# Fitting a minibinder to a bacterial CBS-like protein

The surface this binder covers is formed by two helices of a bacterial CBS-like protein and the loops beside them. It mixes nonpolar and aromatic side chains with charged ones. The 77-residue minibinder meets it mainly with its own second and third helices.

Target sequence: MLRDITAGDIMTTPVYTVKPDDPLTRVIALLCTHRISGVPVVDKSGHLMGLVSERDILEAMHPGAAGLRGKKPRRSSSQGLRDISKIRARDVMARHIVTATPETEPLRLASLMALHKIRRVPIIVGKKLVGIVSHGDVYRAIFETEQWPPVRAGRQAGGGGKTK

Starting binder: MKKKINKDDFREKFLEKIEENGIPKKFQKYFLKIFDKFVDLLFEEEGSDELEITEEDLEEIVEFFLELFLFFLKRNF

The two are predicted to dock like this:
């Protein structure tokens, strides 16, 4: 099948998720343990409520980095590390989430990611989360499904063509 | 500041980036073909023949797609 690969074919499953009231430390543990860059937040029914990205975590843990937006950094060394056990997934999650369906083609996922400046898209059926696709998944799918021109080993001239 | 950007504006920006990055001519026709499909899908997603975005947004979208081609070139050397 040439161009029939869909989000359902490339999405990551099972999806590691958290509940809205789970502590941020659980989100961090999932990211580190499973080498993923975002964790969906779902309710008891598996319905998507939000997404916590690496960027969201960084901003939550280092308010000084977000302080360029008017937030002042007032701290001692212990204040510089927030008590992350009290930060919940719902406190940091993005709530306005661009999503797609399992039938969505990879190039359309790339367009959504570019347009909305996001690096992952939760895949849903109705409100139920069924998977997640990263930009790496999309790049790999496009690379594997499009007819790329053959590229000879680059030992010629070292690249940087000046004339032509 | 936001402007009304059409498909031709995307294509022009892409051609500029291809030139800036020294993309070999033999790849340009292929890359442009895929880029045009990508842009068509962008506009379908918005449901319009024009996007209201900034020049910076235009550059970022084109750069996002160019990353794919640079990734491809790097992996095939």
């Amino acid at each position: 099948m040439l161009r029939d690969i869909t989000a359902g074919d490339i999405m990551t499953t099972p999806v590691y998720t958290v509940k809205p009231d789970d502590p941020l430390t659980r989100v961090i543990a999932l990211l580190c343990t499973h080498r993923i860059s975002g964790v969906p937040v779902v309710d008891k029914s598996g319905h998507l409520m939000g997404l916590v990205s690496e960027r969201d975590i960084l901003e939550a843990m280092h308010p000084g980095a977000a302080g360029l937006r008017g937030k002042k950094p007032r701290r001692s060394s212990s204040q510089g590390l927030r008590d992350i056990s009290k930060i919940r997934a719902r406190d940091v999650m993005a709530r306005h989430i661009v999503t797609a369906t399992p039938e969505t083609e990879p190039l359309r996922l790339a367009s959504l990611m570019a347009l909305h400046k996001i690096r992952r898209v939760p895949i849903i059926v109705g409100k139920k989360l069924v998977g997640i696709v990263s930009h790496g998944d999309v790049y790999r799918a496009i690379f594997e499904t499009e007819q790329w021109p053959p590229v000879r080993a680059g030992r010629q001239a070292g690249g940087g063509g000046k004339t032509k | 500041m936001k402007k009304k950007i059409n498909k031709d504006d995307f294509r022009e920006k892409f051609l500029e980036k291809i030139e800036e990055n020294g993309i070999p001519k033999k790849f340009q026709k292929y890359f442009l073909k895929i880029f045009d499909k990508f842009v068509d899908l962008l506009f379908e997603e918005e449901g319009s023949d024009e996007l209201e975005i900034t020049e910076e947004d235009l550059e970022e979208i084109v750069e996002f797609f160019l990353e794919l081609f640079l990734f491809f070139l790097k992996r095939n050397f």

Every structure and outcome here comes from computation, not from an assay. Each round is compared with the parent, the best design so far.

## Helix 2 and its neighbors

Does E45Y bind at least as well as the parent? No, it is predicted to fall short. The binder's Glu45 forms a salt bridge with the target's Arg108 and touches Leu112. Tyrosine keeps Leu112 and reaches Leu115, but the extra nonpolar contact apparently does not repay the lost charge pair.

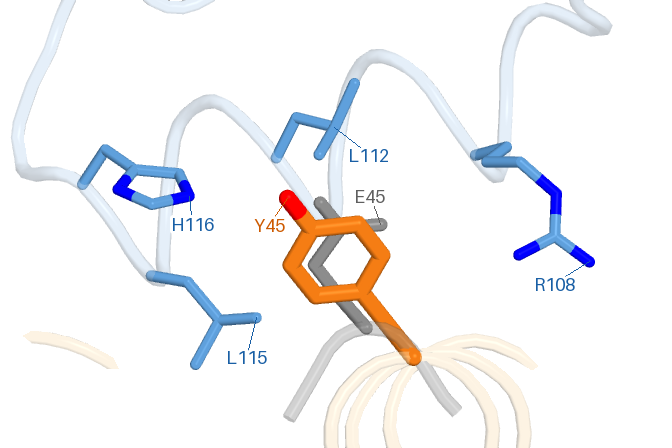
E45Y near the target's Arg108, Leu112 and Leu115, with the old side chain gray, the new one orange and target residues blue. The close-ups each come from a single predicted structure, whose polar contacts are dashed; a bond that most other predictions lack is treated as absent in the text.

Is Y30F/L41I/E44V/N76K enhancing, neutral or detrimental? Detrimental, by prediction. The changes remove the hydroxyl of the binder's Tyr30, which hydrogen-bonds to the target's Gln147 backbone, and the charge of its Glu44, which pairs with Arg108. The model cannot place this variant reliably, so the new contacts are unknown.

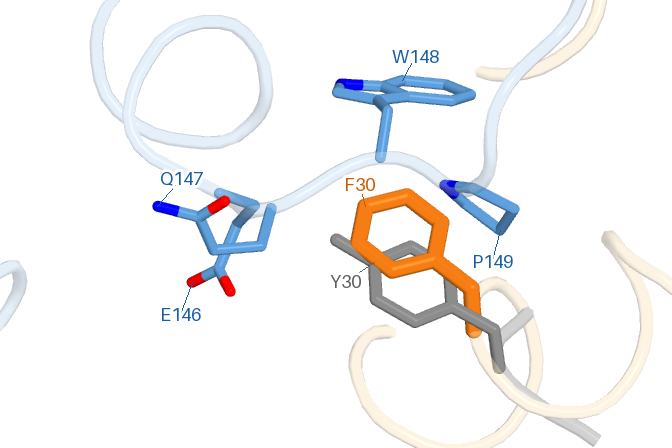
Y30F beside the target's Gln147, Trp148 and Pro149.

Does L42N reduce binding? Yes, the model expects it to. The binder's Leu42 rests against the target's Ser111 and Leu115. Asparagine hydrogen-bonds to Ser111 but gives up Leu115, and the binder's Phe38 loses its backbone bond to Ser111. A nonpolar side chain seems the better fit.

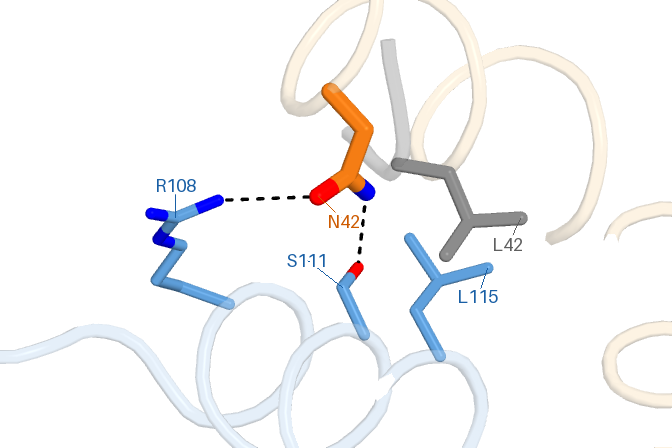
L42N with the target's Ser111 and Leu115.

## Across both contact helices

Does F31Y/E44Q/E46M/F72G compromise binding? Yes, in the prediction it does. Glycine strips away the ring that the binder's Phe72 lays against the target's Phe143 and Trp148, while glutamine cannot keep the salt bridge to Arg108. Either could matter, but the variant's placement is too uncertain to tell.

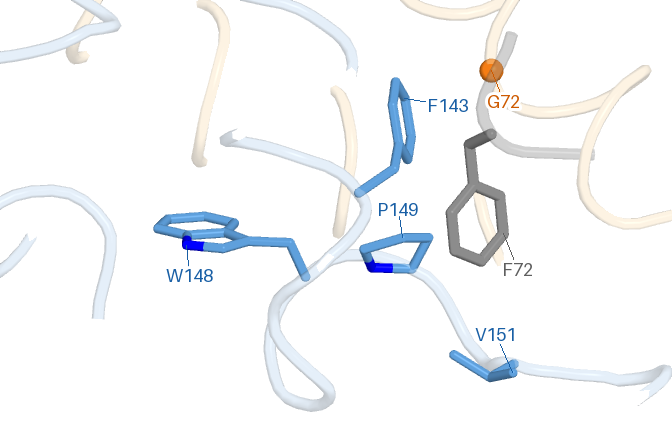
F72G near the target's Phe143 and Trp148.

Would F27S/L41M/E67Y/F72T hurt the binder's grip? Yes, its predicted grip is far weaker. Small polar residues replace the binder's Phe27, which covers the target's Pro149 and Val151, and its Phe72. The binder also loses the charge that pairs Glu67 with the target's Arg119. No dependable complex emerges to separate these effects.

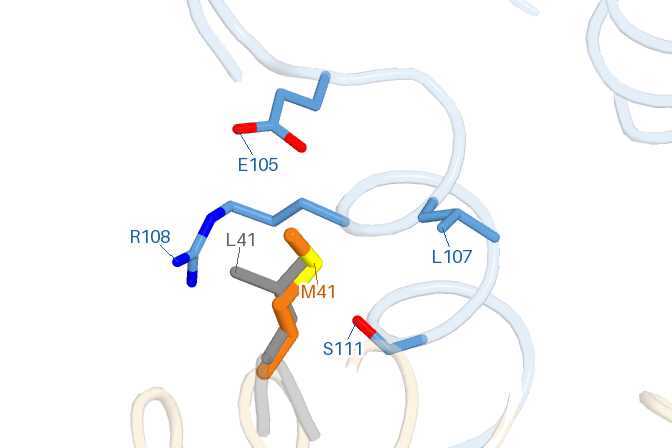
L41M among the target's Glu105, Leu107 and Arg108.

What is the verdict on I34R/L42Q/I61F/F65M? Strongly detrimental, as modelled. In the parent, Ile34 touches the target's Leu107, while Leu42 and Ile61 meet its Leu115. Adding charge, polarity and bulk to these nonpolar contacts may spoil the fit, though the new arrangement is unresolved.

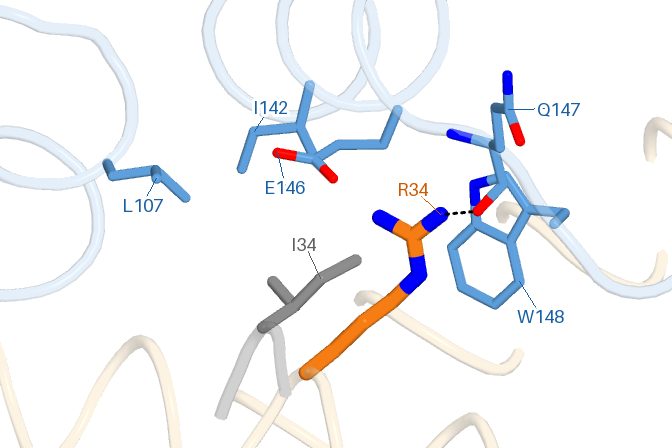
I34R near the target's Leu107, Glu146 and Trp148.

Can E45W/D57Y/L68H/F72L match the parent? No, it is predicted to fall far short. The binder gives up the acids that pair with the target's Arg108 and Lys117, and alters its side chains facing Tyr139, Ile142 and Phe143. Without a trustworthy structure, no single change can be blamed. The starting design remains the parent.

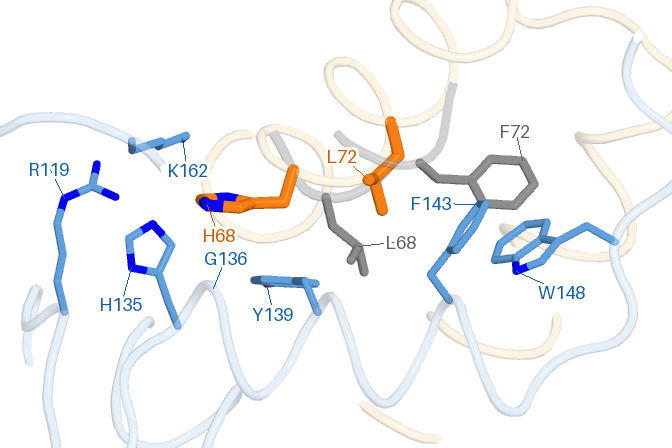
L68H/F72L beside the target's Tyr139, Phe143 and Trp148.

## The target's aromatic patch and the loop beyond

How should F77H be classed? As neutral for predicted affinity. The binder's terminal Phe77 touches the target's Val151, whereas histidine finds no lasting partner. That contact appears dispensable, and the parent stays.

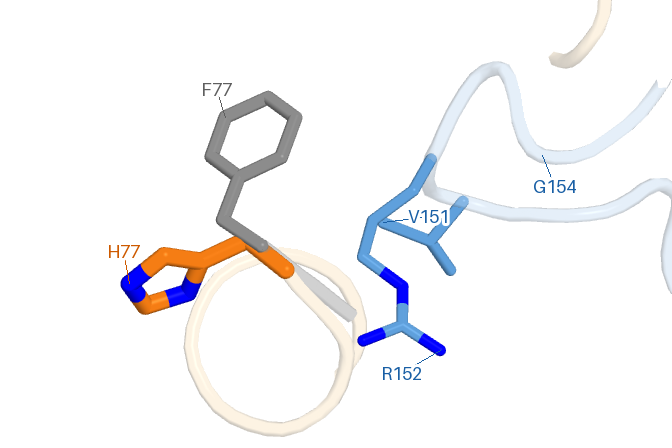
F77H near the target's Val151 and Arg152.

Does L68M weaken binding? No, computed binding increases. The binder's Leu68 contacts the target's Tyr139 and Ile142. Methionine keeps Tyr139 and trades Ile142 for Ala110 and Phe143, perhaps because its flexible, unbranched chain settles better between the two target helices. L68M joins the parent.

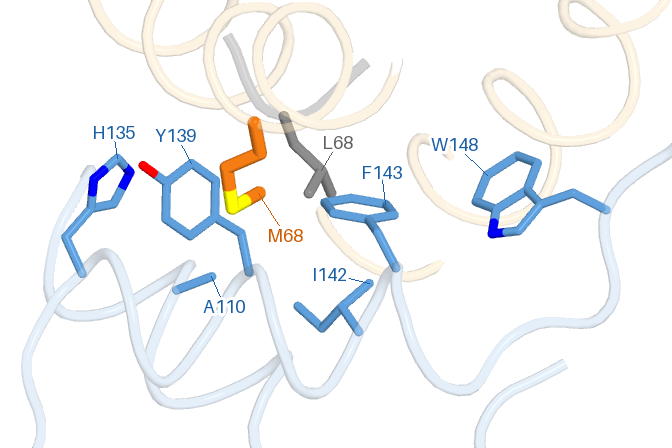
L68M among the target's Ala110, Tyr139, Ile142 and Phe143.

Is binding compromised by Y30Q? No, it is predicted to be much stronger. In this parent, Tyr30 lies against the target's Trp148 and Pro149. Glutamine retains Trp148 and hydrogen-bonds to Glu146, so a slimmer polar side chain seems to suit this loop. The binder's Phe31 and Phe65 also reach the target's Phe143, and its Phe72 reaches Tyr139. Y30Q is carried forward.

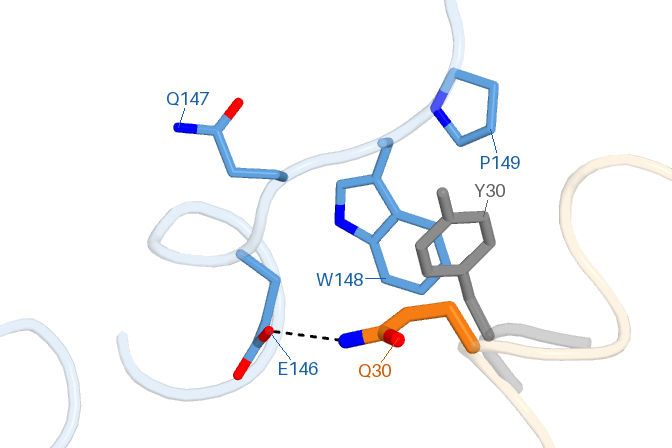
Y30Q beside the target's Glu146, Trp148 and Pro149.

Would F72N loosen the binder's hold? Yes, the model expects a large loss. The binder's Phe72 spans the target's Tyr139, Phe143, Glu144 and Trp148. Asparagine retains only Tyr139 and Phe143, and the bond from the binder's Gln30 to Glu146 disappears too. This isolated change suggests that the large ring organizes the aromatic patch, consistent with the earlier variants that replaced it.

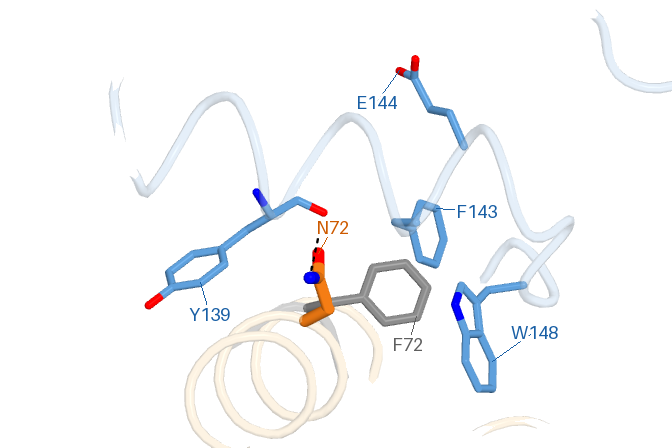
F72N with the target's Tyr139, Phe143 and Trp148.

## The target helix around Ser111

How does F38H/E46A/M68A/N76I fare? Its predicted binding is weaker. At binder position 38, histidine adds a hydrogen bond to the target's Ser111 but loses Ala114. Ala68 no longer reaches the target's Ala110, while Ala46 keeps Leu115 and Ile76 gains Val151. Thinner packing around Ala110 and Ala114 may outweigh the gains, but the changes cannot be separated.

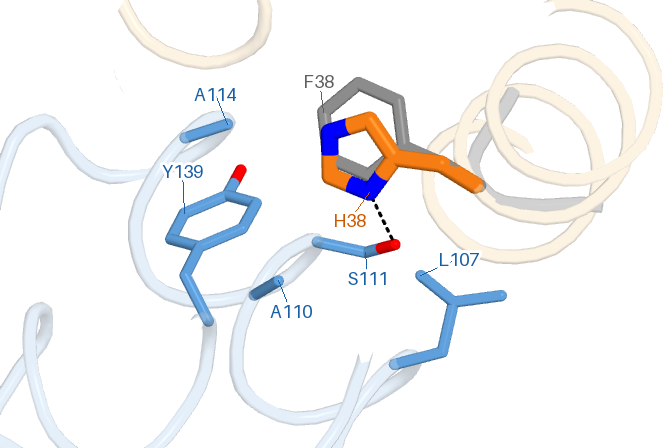
F38H facing the target's Leu107, Ala110, Ser111 and Ala114.

Does F38A keep up with the parent? Yes, it is predicted to roughly match it. Alanine keeps the contact with the target's Leu107 and the backbone bond to Ser111, but leaves Ala110 and Ala114. The binder's Phe65 takes over both, which may explain why so large a ring can go. The parent is unchanged.

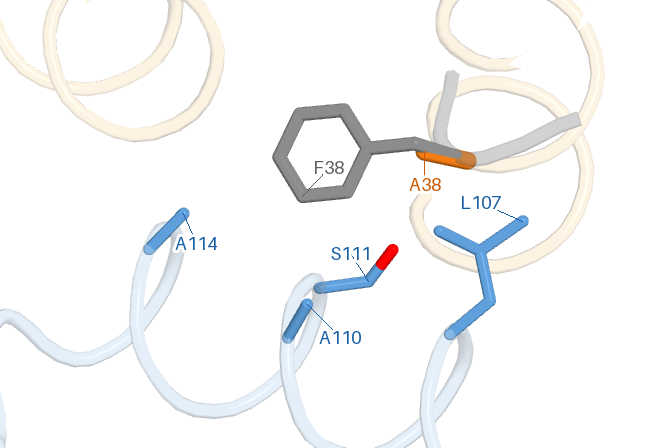
F38A near the target's Leu107, Ala110, Ser111 and Ala114.

Does K26V/F38A/L41F/E46V enhance affinity, lower it or leave it alone? It enhances predicted affinity. The binder's Phe41 adds the target's Glu105 to the Leu107 and Arg108 contacts that leucine made. Val46 stays on the target's Leu115, now joined by the binder's Leu51. Val26 keeps the target's Pro149 but loses lysine's bond to the Pro150 backbone.

Since F38A alone is neutral, the gain probably involves the other changes, though none can be singled out. All four enter the parent.

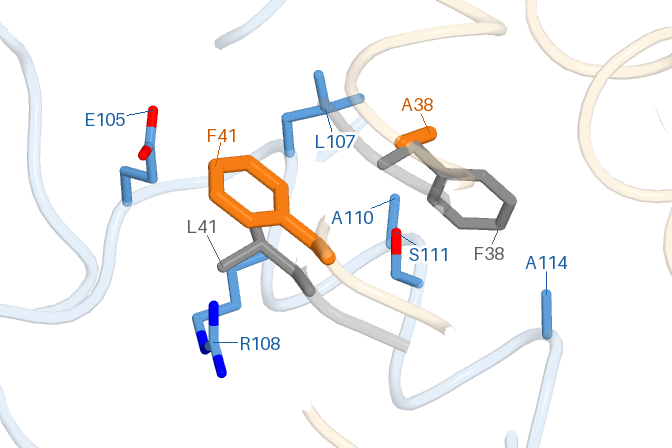
L41F/F38A along the target's Glu105, Leu107, Arg108 and Ser111.

Does A38G/V46K/F65M/F71Y reduce binding? Yes, according to the model. The binder's Gly38 keeps its backbone bond but loses the target's Leu107, and Met65 only grazes the area where Phe65 covered Ala110 and Ala114. Lys46 and Tyr71 retain the target's Leu115 and Tyr139, respectively. Shrinking both 38 and 65 plausibly leaves a gap, and glycine may also destabilize the helix.

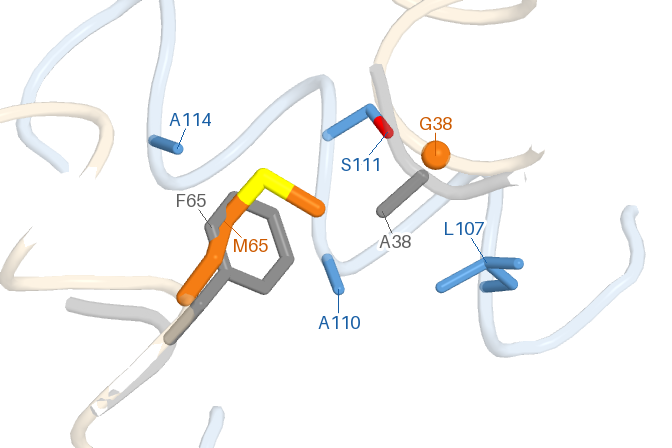
F65M/A38G opposite the target's Leu107, Ala110, Ser111 and Ala114.

## The binder's first helix

Does K17L compromise binding? No, predicted binding is intact. Neither lysine nor leucine at binder position 17 makes steady contact with the target. The binder's Phe72 loses contact with the target's Tyr139 and Ile142, for no evident reason and at no clear cost. The change is not kept.

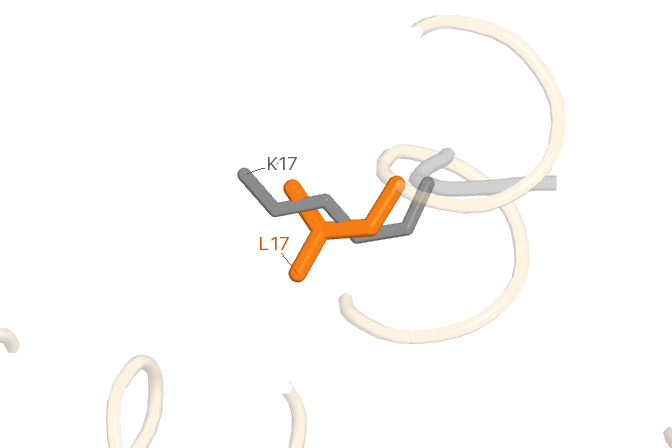
K17L, with no target residue close enough to be drawn.

## What this target wants

The best design carries K26V/Y30Q/F38A/L41F/E46V/L68M. It has a confidently modelled interface and is predicted to bind far better than the starting design.

Final binder: MKKKINKDDFREKFLEKIEENGIPKVFQKQFLKIFDKAVDFLFEEVGSDELEITEEDLEEIVEFFLEMFLFFLKRNF

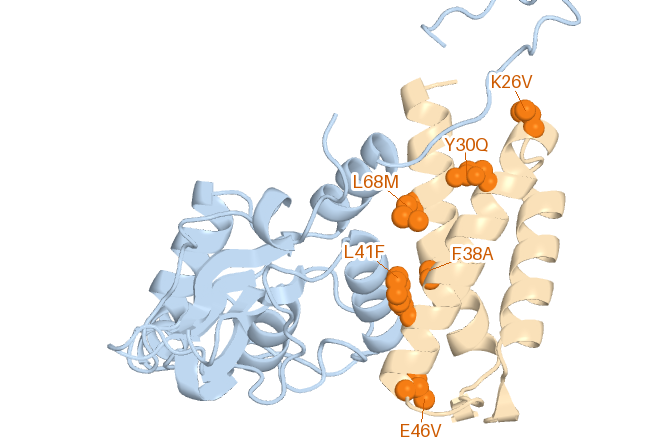
The whole final complex, with the target pale blue, the binder pale orange and side chains that differ from the start as orange spheres.

The predictions favor phenylalanine at binder position 72, against the target's Tyr139, Phe143 and Trp148, with flexible, nonpolar methionine nearby at 68. At binder position 30, they favor glutamine, which can hydrogen-bond to the target's Glu146 and Gln147.

Along the target helix from Leu107 to Leu115, they favor nonpolar cover, including leucine at binder position 42. Alanine suffices at 38 when the binder's Phe65 covers Ala110 and Ala114. The binder's Phe41 and Val46 fit here too, though they are supported only as part of a group.

Acids at binder positions 44, 57, 60 and 67 pair with the target's Arg108, Lys117 and Arg119 in the final model, but none is tested alone. Binder positions 17 and 77 each tolerate the change tried.

The predictions argue against asparagine at binder positions 42 or 72 and tyrosine at 45, and more tentatively against shrinking 38 and 65 together.